# Shaping a minibinder against a bacterial NUDIX hydrolase

A proline, its ring locked to its own backbone, sits on a strand at this site on a bacterial NUDIX hydrolase. Nearby are a serine, a glycine and several acidic residues. Facing them is a helical minibinder of 75 residues.

Target sequence: MHDPFTGYVRVKVVCLFTHRGRLLAIDSFDPTKQQHFWVPIGGRVEFGETSSQAIVREVREELSAEIADLKRLGVLENLFTFDGGEGHEIVFVYDARFVDGAMYEADLVSGLEGEEPFTAHWIGPLVPAHDRPLYPDGLADLISDGGA

Starting binder: SLERELRRLRRRYLRAARRGESDEEQLRLYAEFVEAYRALLENIEGEEAREGLREFLRETFREVREIRAERAAAR

Every structure here is modelled, and every gain, loss or tie is a computed estimate rather than a measurement. Each round mutates the working design, the best binder so far, and is compared with it. Mutations are always in the binder.

## Round 1: Asp23Pro and Leu27Ile

Problem: In helix 2, Asp23 lies near the like-charged target Asp107, and Leu27 grazes target Leu108. What do Asp23Pro and Leu27Ile do?

Solution: Predicted affinity falls. Pro23 makes no lasting contact, Ile27 still only grazes Leu108, and binder Arg68 loses its salt bridge to Asp107. Proline removes a repulsion but may disturb the helix, though either mutation could be responsible.

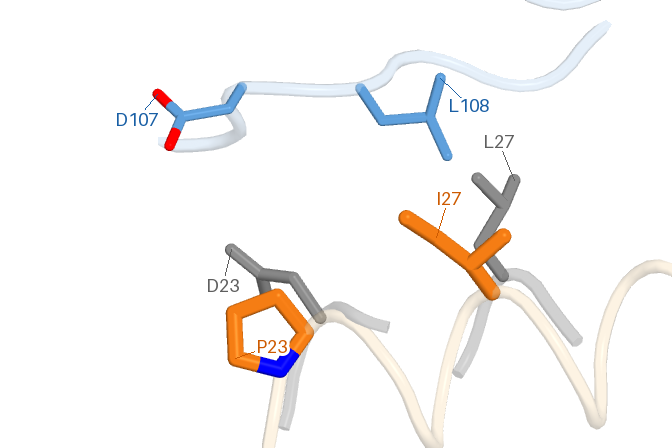
Asp23Pro and Leu27Ile near Asp107 and Leu108, with old side chains gray, new ones orange and target residues blue. Here and below, any dashes link polar atoms that lie close in one sampled model; some don't hold up in repeat predictions, and the text doesn't count them.

## Round 2: Val34Ile and Arg50Phe

Problem: Val34 in helix 2 rests on target Pro117, and Arg50 in helix 3 forms a salt bridge with target Glu115. How do Val34Ile and Arg50Phe fare?

Solution: The pair ranks worse. Ile34 still meets Pro117, but Phe50 hardly reaches Glu115, and the bridge from binder Arg68 to target Asp107 also goes. Lost charge pairing is a plausible cause.

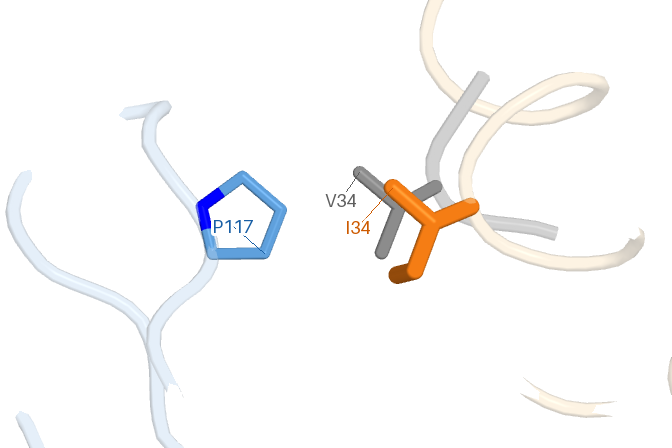
Val34Ile beside target Pro117.

## Round 3: Arg54Glu

Problem: Arg54 in helix 3 lies against target Leu112 and Glu115, pairing with the latter's charge. What follows from Arg54Glu?

Solution: Predicted affinity decreases sharply, and the model cannot place the binder reliably. An acid facing Glu115 probably turns attraction into repulsion.

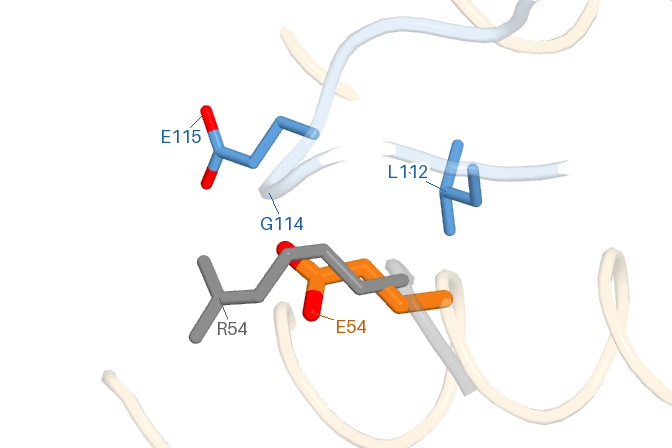
Arg54Glu with target Leu112, Gly114 and Glu115.

## Round 4: Asp23Glu and Phe61Leu

Problem: Asp23 sits near target Asp107, while Phe61 in helix 3 covers target Ser110 and Gly111. What happens with Asp23Glu and Phe61Leu?

Solution: The variant ranks far worse, with no dependable binding pose. Glutamate keeps the negative charge, and leucine lacks a flat ring to lay over the backbone that glycine exposes. Either may contribute.

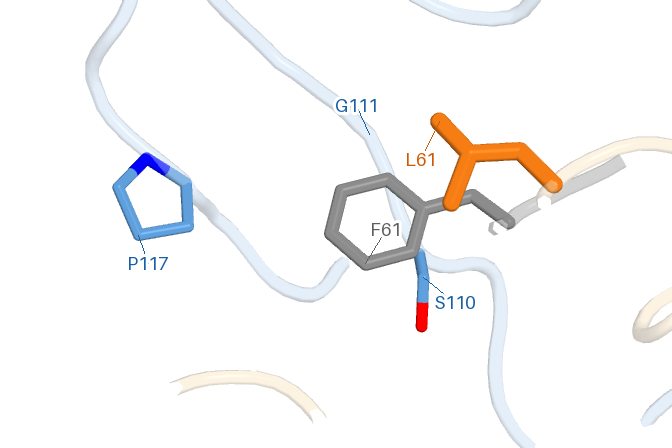
Phe61Leu with target Ser110, Gly111 and Pro117.

## Round 5: Leu41His

Problem: Leu41 in helix 2 leans on Glu115, in a target loop. What is the effect of Leu41His?

Solution: It comes out behind in the prediction. His41 keeps the packing and adds a hydrogen bond to Glu115, but binder Arg50 loses its salt bridge to that glutamate. The new bond seems to displace a more valuable one.

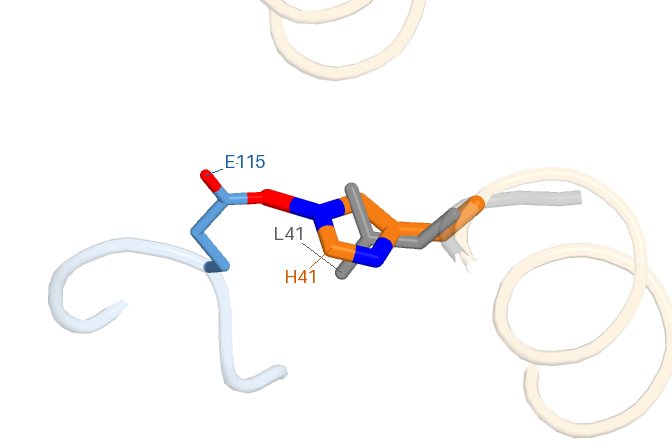
Leu41His beside target Glu115.

## Round 6: Val34Ser

Problem: Val34 presses on the ring of target Pro117. How does Val34Ser compare?

Solution: Predicted affinity rises, and Val34Ser enters the working design. Ser34 still touches Pro117, now joined by binder Tyr30 and Leu57, and Tyr30 also reaches target Phe118. The smaller side chain may let its neighbours settle around the proline.

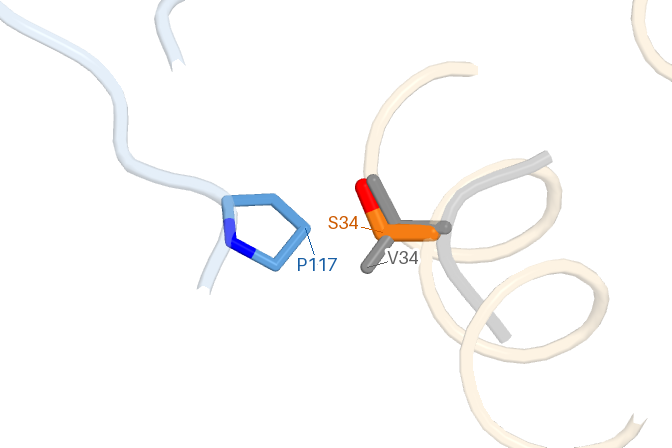
Val34Ser beside target Pro117.

## Round 7: Tyr30His and Arg54Lys

Problem: Tyr30 in helix 2 contacts target Ser110, Pro117, Phe118 and Thr119, with a hydrogen bond to the Phe118 backbone. Arg54 touches target Leu112 and bridges to Glu115. What do Tyr30His and Arg54Lys bring?

Solution: Predicted affinity increases, and both are carried forward. His30 hydrogen-bonds to Ser110 and rests on Thr119. Lys54 keeps the packing and positive charge, without the salt bridge. Binder Tyr13 now bonds to Ser110 too, and Leu27 meets Thr119. The compact histidine may suit these hydroxyl-bearing residues, but the credit cannot be divided.

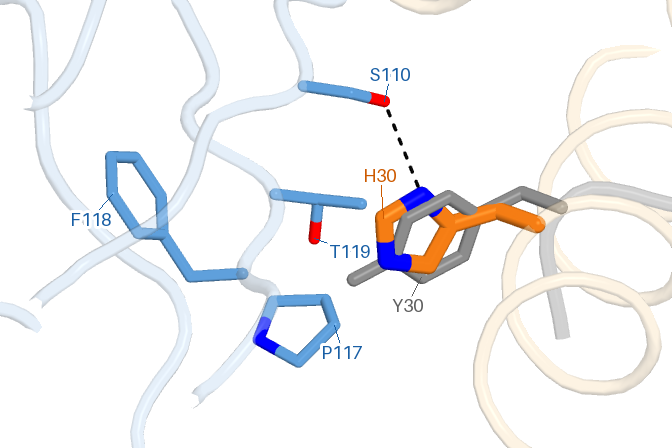
Tyr30His with target Ser110, Pro117, Phe118 and Thr119.

## Round 8: His30Met and Ala72Arg

Problem: His30 bonds to target Ser110 and touches Thr119, while Ala72 in helix 3 contacts target Glu105. Where do His30Met and Ala72Arg lead?

Solution: Predicted affinity falls steeply. Met30 only skims the strands. Arg72 gains a hydrogen bond to the Glu105 backbone and a salt bridge to target Asp107, which apparently cannot offset the lost polar contact at position 30.

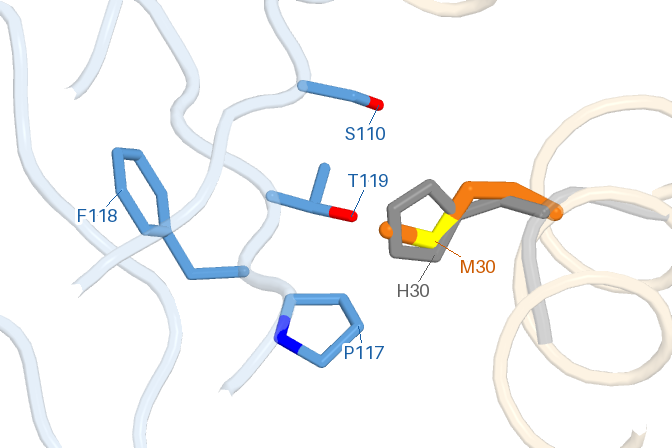
His30Met with target Ser110, Pro117, Phe118 and Thr119.

## Round 9: Tyr13Val

Problem: Tyr13 reaches from helix 1 to hydrogen-bond with target Ser110. What does Tyr13Val change?

Solution: The design ranks worse. Val13 has no stable contact with the target, and binder Leu27 leaves target Thr119 and His121. Valine likely lacks both the reach and the hydroxyl that this position uses.

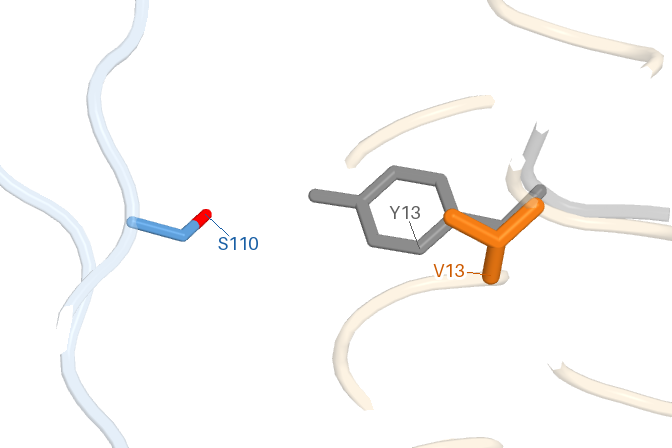
Tyr13Val near target Ser110.

## Round 10: Asp23Asn and Arg62Val

Problem: Asp23 still faces target Asp107, and Arg62 in helix 3 has no consistent target partner. How do Asp23Asn and Arg62Val perform?

Solution: They come out ahead in the prediction and join the working design. Asn23 hydrogen-bonds to Asp107 and touches target Leu108, Val62 brushes target Ser64, and binder Arg68 gains contact with target Ala106. Replacing a repelling acid with a similarly sized hydrogen-bond donor is the likelier explanation, though neither mutation is tested alone.

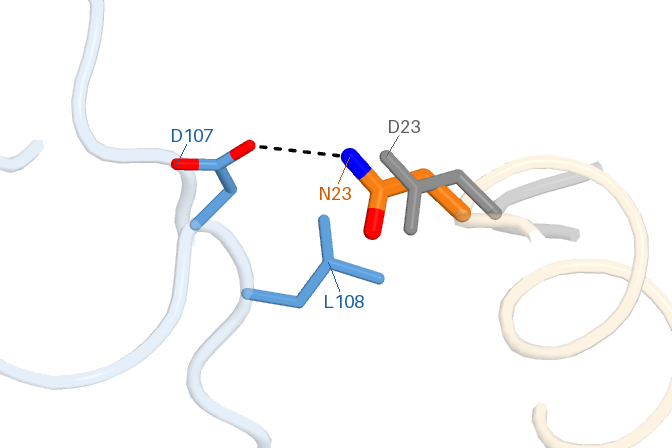
Asp23Asn with target Asp107 and Leu108.

## Round 11: Phe61Gln and Arg68Tyr

Problem: Phe61 covers target Ser110, Gly111 and Pro117. Arg68, further along helix 3, touches target Ala106 and bonds to the Leu108 backbone. What comes of Phe61Gln and Arg68Tyr?

Solution: Predicted affinity decreases. Gln61 stays on Ser110 and Gly111, bonding to the glycine's backbone, but lets go of Pro117. Tyr68 keeps only Ala106. Reduced packing around the proline may be the cost.

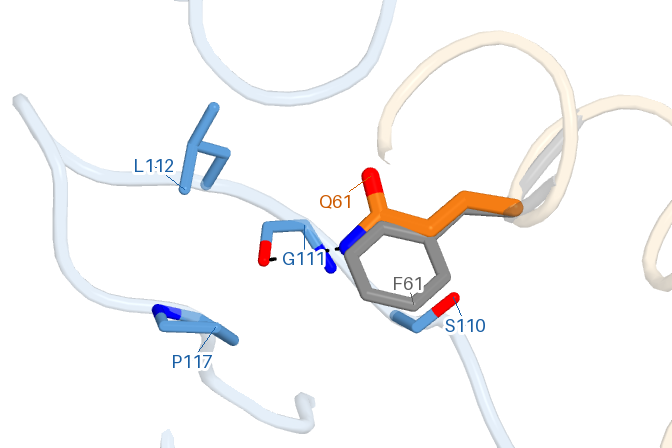
Phe61Gln with target Ser110, Gly111, Leu112 and Pro117.

## Round 12: Phe61Gly and Val62Asp

Problem: Phe61 spans target Ser110, Gly111 and Pro117, and Val62 just reaches target Ser64. What about Phe61Gly with Val62Asp?

Solution: This pair lands far behind in the prediction, and no trustworthy pose emerges. Glycine probably leaves a cavity and loosens the helix, while aspartate adds negative charge near an acidic surface.

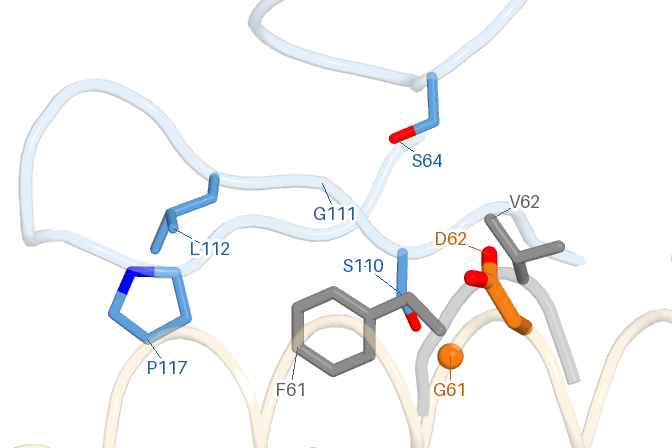
Phe61Gly and Val62Asp with target Ser64, Ser110, Gly111 and Pro117.

## Round 13: Phe61Gln

Problem: With Phe61 on target Ser110, Gly111 and Pro117, what does Phe61Gln do by itself?

Solution: Predicted affinity falls a long way. Gln61 hydrogen-bonds to target Ser110 and the backbones of Gly111 and Phe118, but loses Pro117. Binder Tyr13 and His30 both lose their bonds to Ser110, so the ring seems to support its neighbours too. The contacts do not clearly explain why the loss is milder alongside Arg68Tyr.

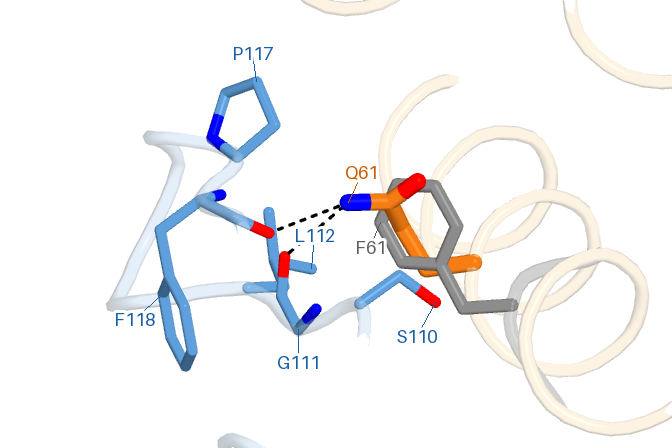
Phe61Gln with target Ser110, Gly111, Pro117 and Phe118.

## Round 14: Tyr37Phe and Phe61Leu

Problem: Tyr37 in helix 2 touches target Glu115 and Pro117 and bonds to the Glu115 backbone. Phe61 lies over target Ser110, Gly111 and Pro117. How do Tyr37Phe and Phe61Leu rank?

Solution: They rank far worse. Phe37, lacking the hydroxyl, keeps only Pro117, while Leu61 loses that proline. Binder His30 also releases Ser110. Both mutations may hurt, and the result fits a need for the ring at position 61.

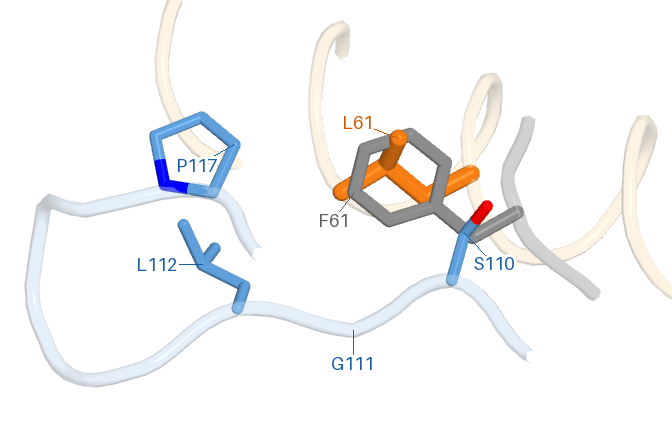
Phe61Leu with target Ser110, Gly111, Leu112 and Pro117.

## Round 15: Lys54Tyr and Arg65Pro

Problem: Lys54 lies along target Leu112 and Glu115. Arg65 in helix 3 bonds to the backbones of target Leu63 and Ser64 and rests on Ala102 and Met103. What do Lys54Tyr and Arg65Pro yield?

Solution: Predicted affinity decreases greatly, and the binder's placement becomes uncertain. Proline cannot supply arginine's hydrogen bonds and may kink the helix. Tyrosine also removes a positive charge near Glu115.

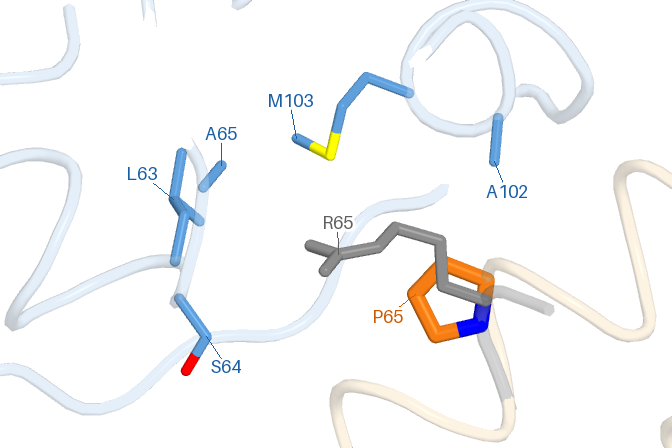
Arg65Pro, laid onto the earlier design's pose, with target Leu63, Ser64, Ala102 and Met103.

## Round 16: His30Gln and Ala69Ile

Problem: His30 now hydrogen-bonds to target Ser110 and Thr119, and Ala69 in helix 3 sits against target Ala102 and Glu105. What results from His30Gln and Ala69Ile?

Solution: The variant comes out behind in the prediction. Gln30 keeps those bonds and adds one to the target's Phe118 backbone, but Ile69 touches only Ala102. Binder Asn23, Arg65 and Arg68 each give up a contact. The bulkier isoleucine may nudge the helix away, though its effect is not isolated.

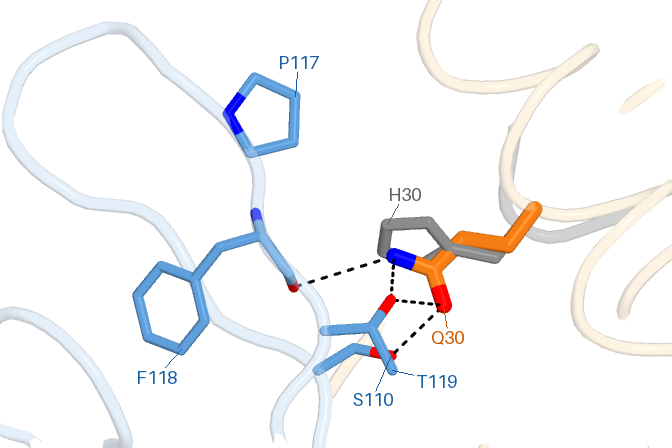
His30Gln with target Ser110, Pro117, Phe118 and Thr119.

## Round 17: Arg65Phe

Problem: Arg65 bonds to the target backbone at Leu63 and Ser64 while packing against Ala102 and Met103. What does Arg65Phe do?

Solution: It ranks far worse, with no convincing pose. Phenylalanine suits a helix better than proline does, so the likely problem is a rigid ring that cannot donate hydrogen bonds to backbone carbonyls.

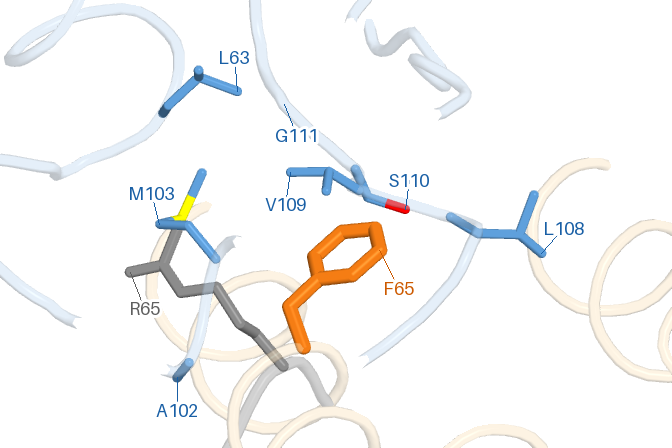
Arg65Phe, laid onto the earlier design's pose, with target Leu63, Ala102, Met103 and Leu108.

## Round 18: Arg68Leu

Problem: Arg68 touches target Ala106 and bonds to the Leu108 backbone. How does Arg68Leu compare?

Solution: Predicted affinity is essentially unchanged, and the working design keeps arginine. Leu68 retains Ala106 without the hydrogen bond, while binder His30 gains packing on target Ser110 and Phe118. That bond appears dispensable.

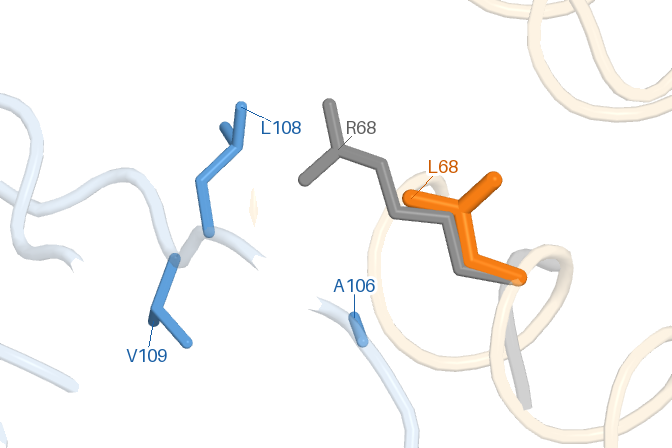
Arg68Leu with target Ala106, Leu108 and Val109.

## What the target wants from a binder

The best design is the one from round 10, carrying Asp23Asn, Tyr30His, Val34Ser, Arg54Lys and Arg62Val. It ranks far better than the start, and its interface is predicted with confidence.

Final binder: SLERELRRLRRRYLRAARRGESNEEQLRLHAEFSEAYRALLENIEGEEAREGLKEFLRETFVEVREIRAERAAAR

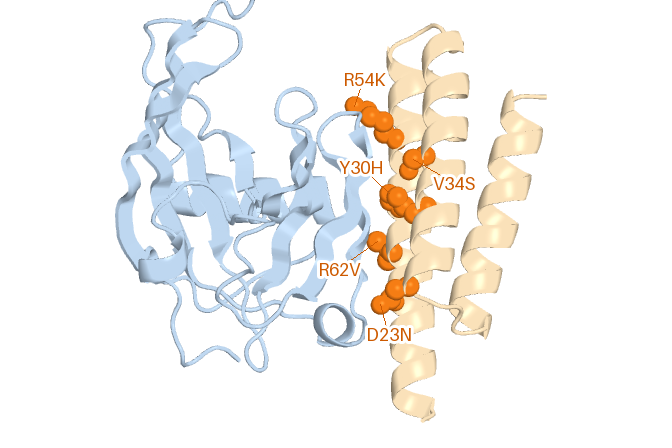
The final complex, with the target pale blue, the binder pale orange and side chains that differ from the start as orange spheres.

The predictions favor two anchors on binder helix 3: a flat aromatic ring at 61 over target Ser110, Gly111 and Pro117, and a long hydrogen-bond donor at 65 reaching the target backbone at Leu63 and Ser64. Around them, they prefer a small serine at 34 against target Pro117, and tyrosine at 13 and histidine at 30 bonding to target Ser110.

Near the target's acids, the favored designs have a neutral donor at 23 facing Asp107, and positive side chains at 50 and 54 by Glu115, with Tyr37 and Leu41 alongside. Binder Arg38 pairs with target Glu116 but is untested. Position 68 tolerates leucine.

The predictions argue against an acid facing Glu115, removing either anchor and, less certainly, prolines in the helices or extra bulk at 69. New hydrogen bonds tend not to pay when they displace existing contacts.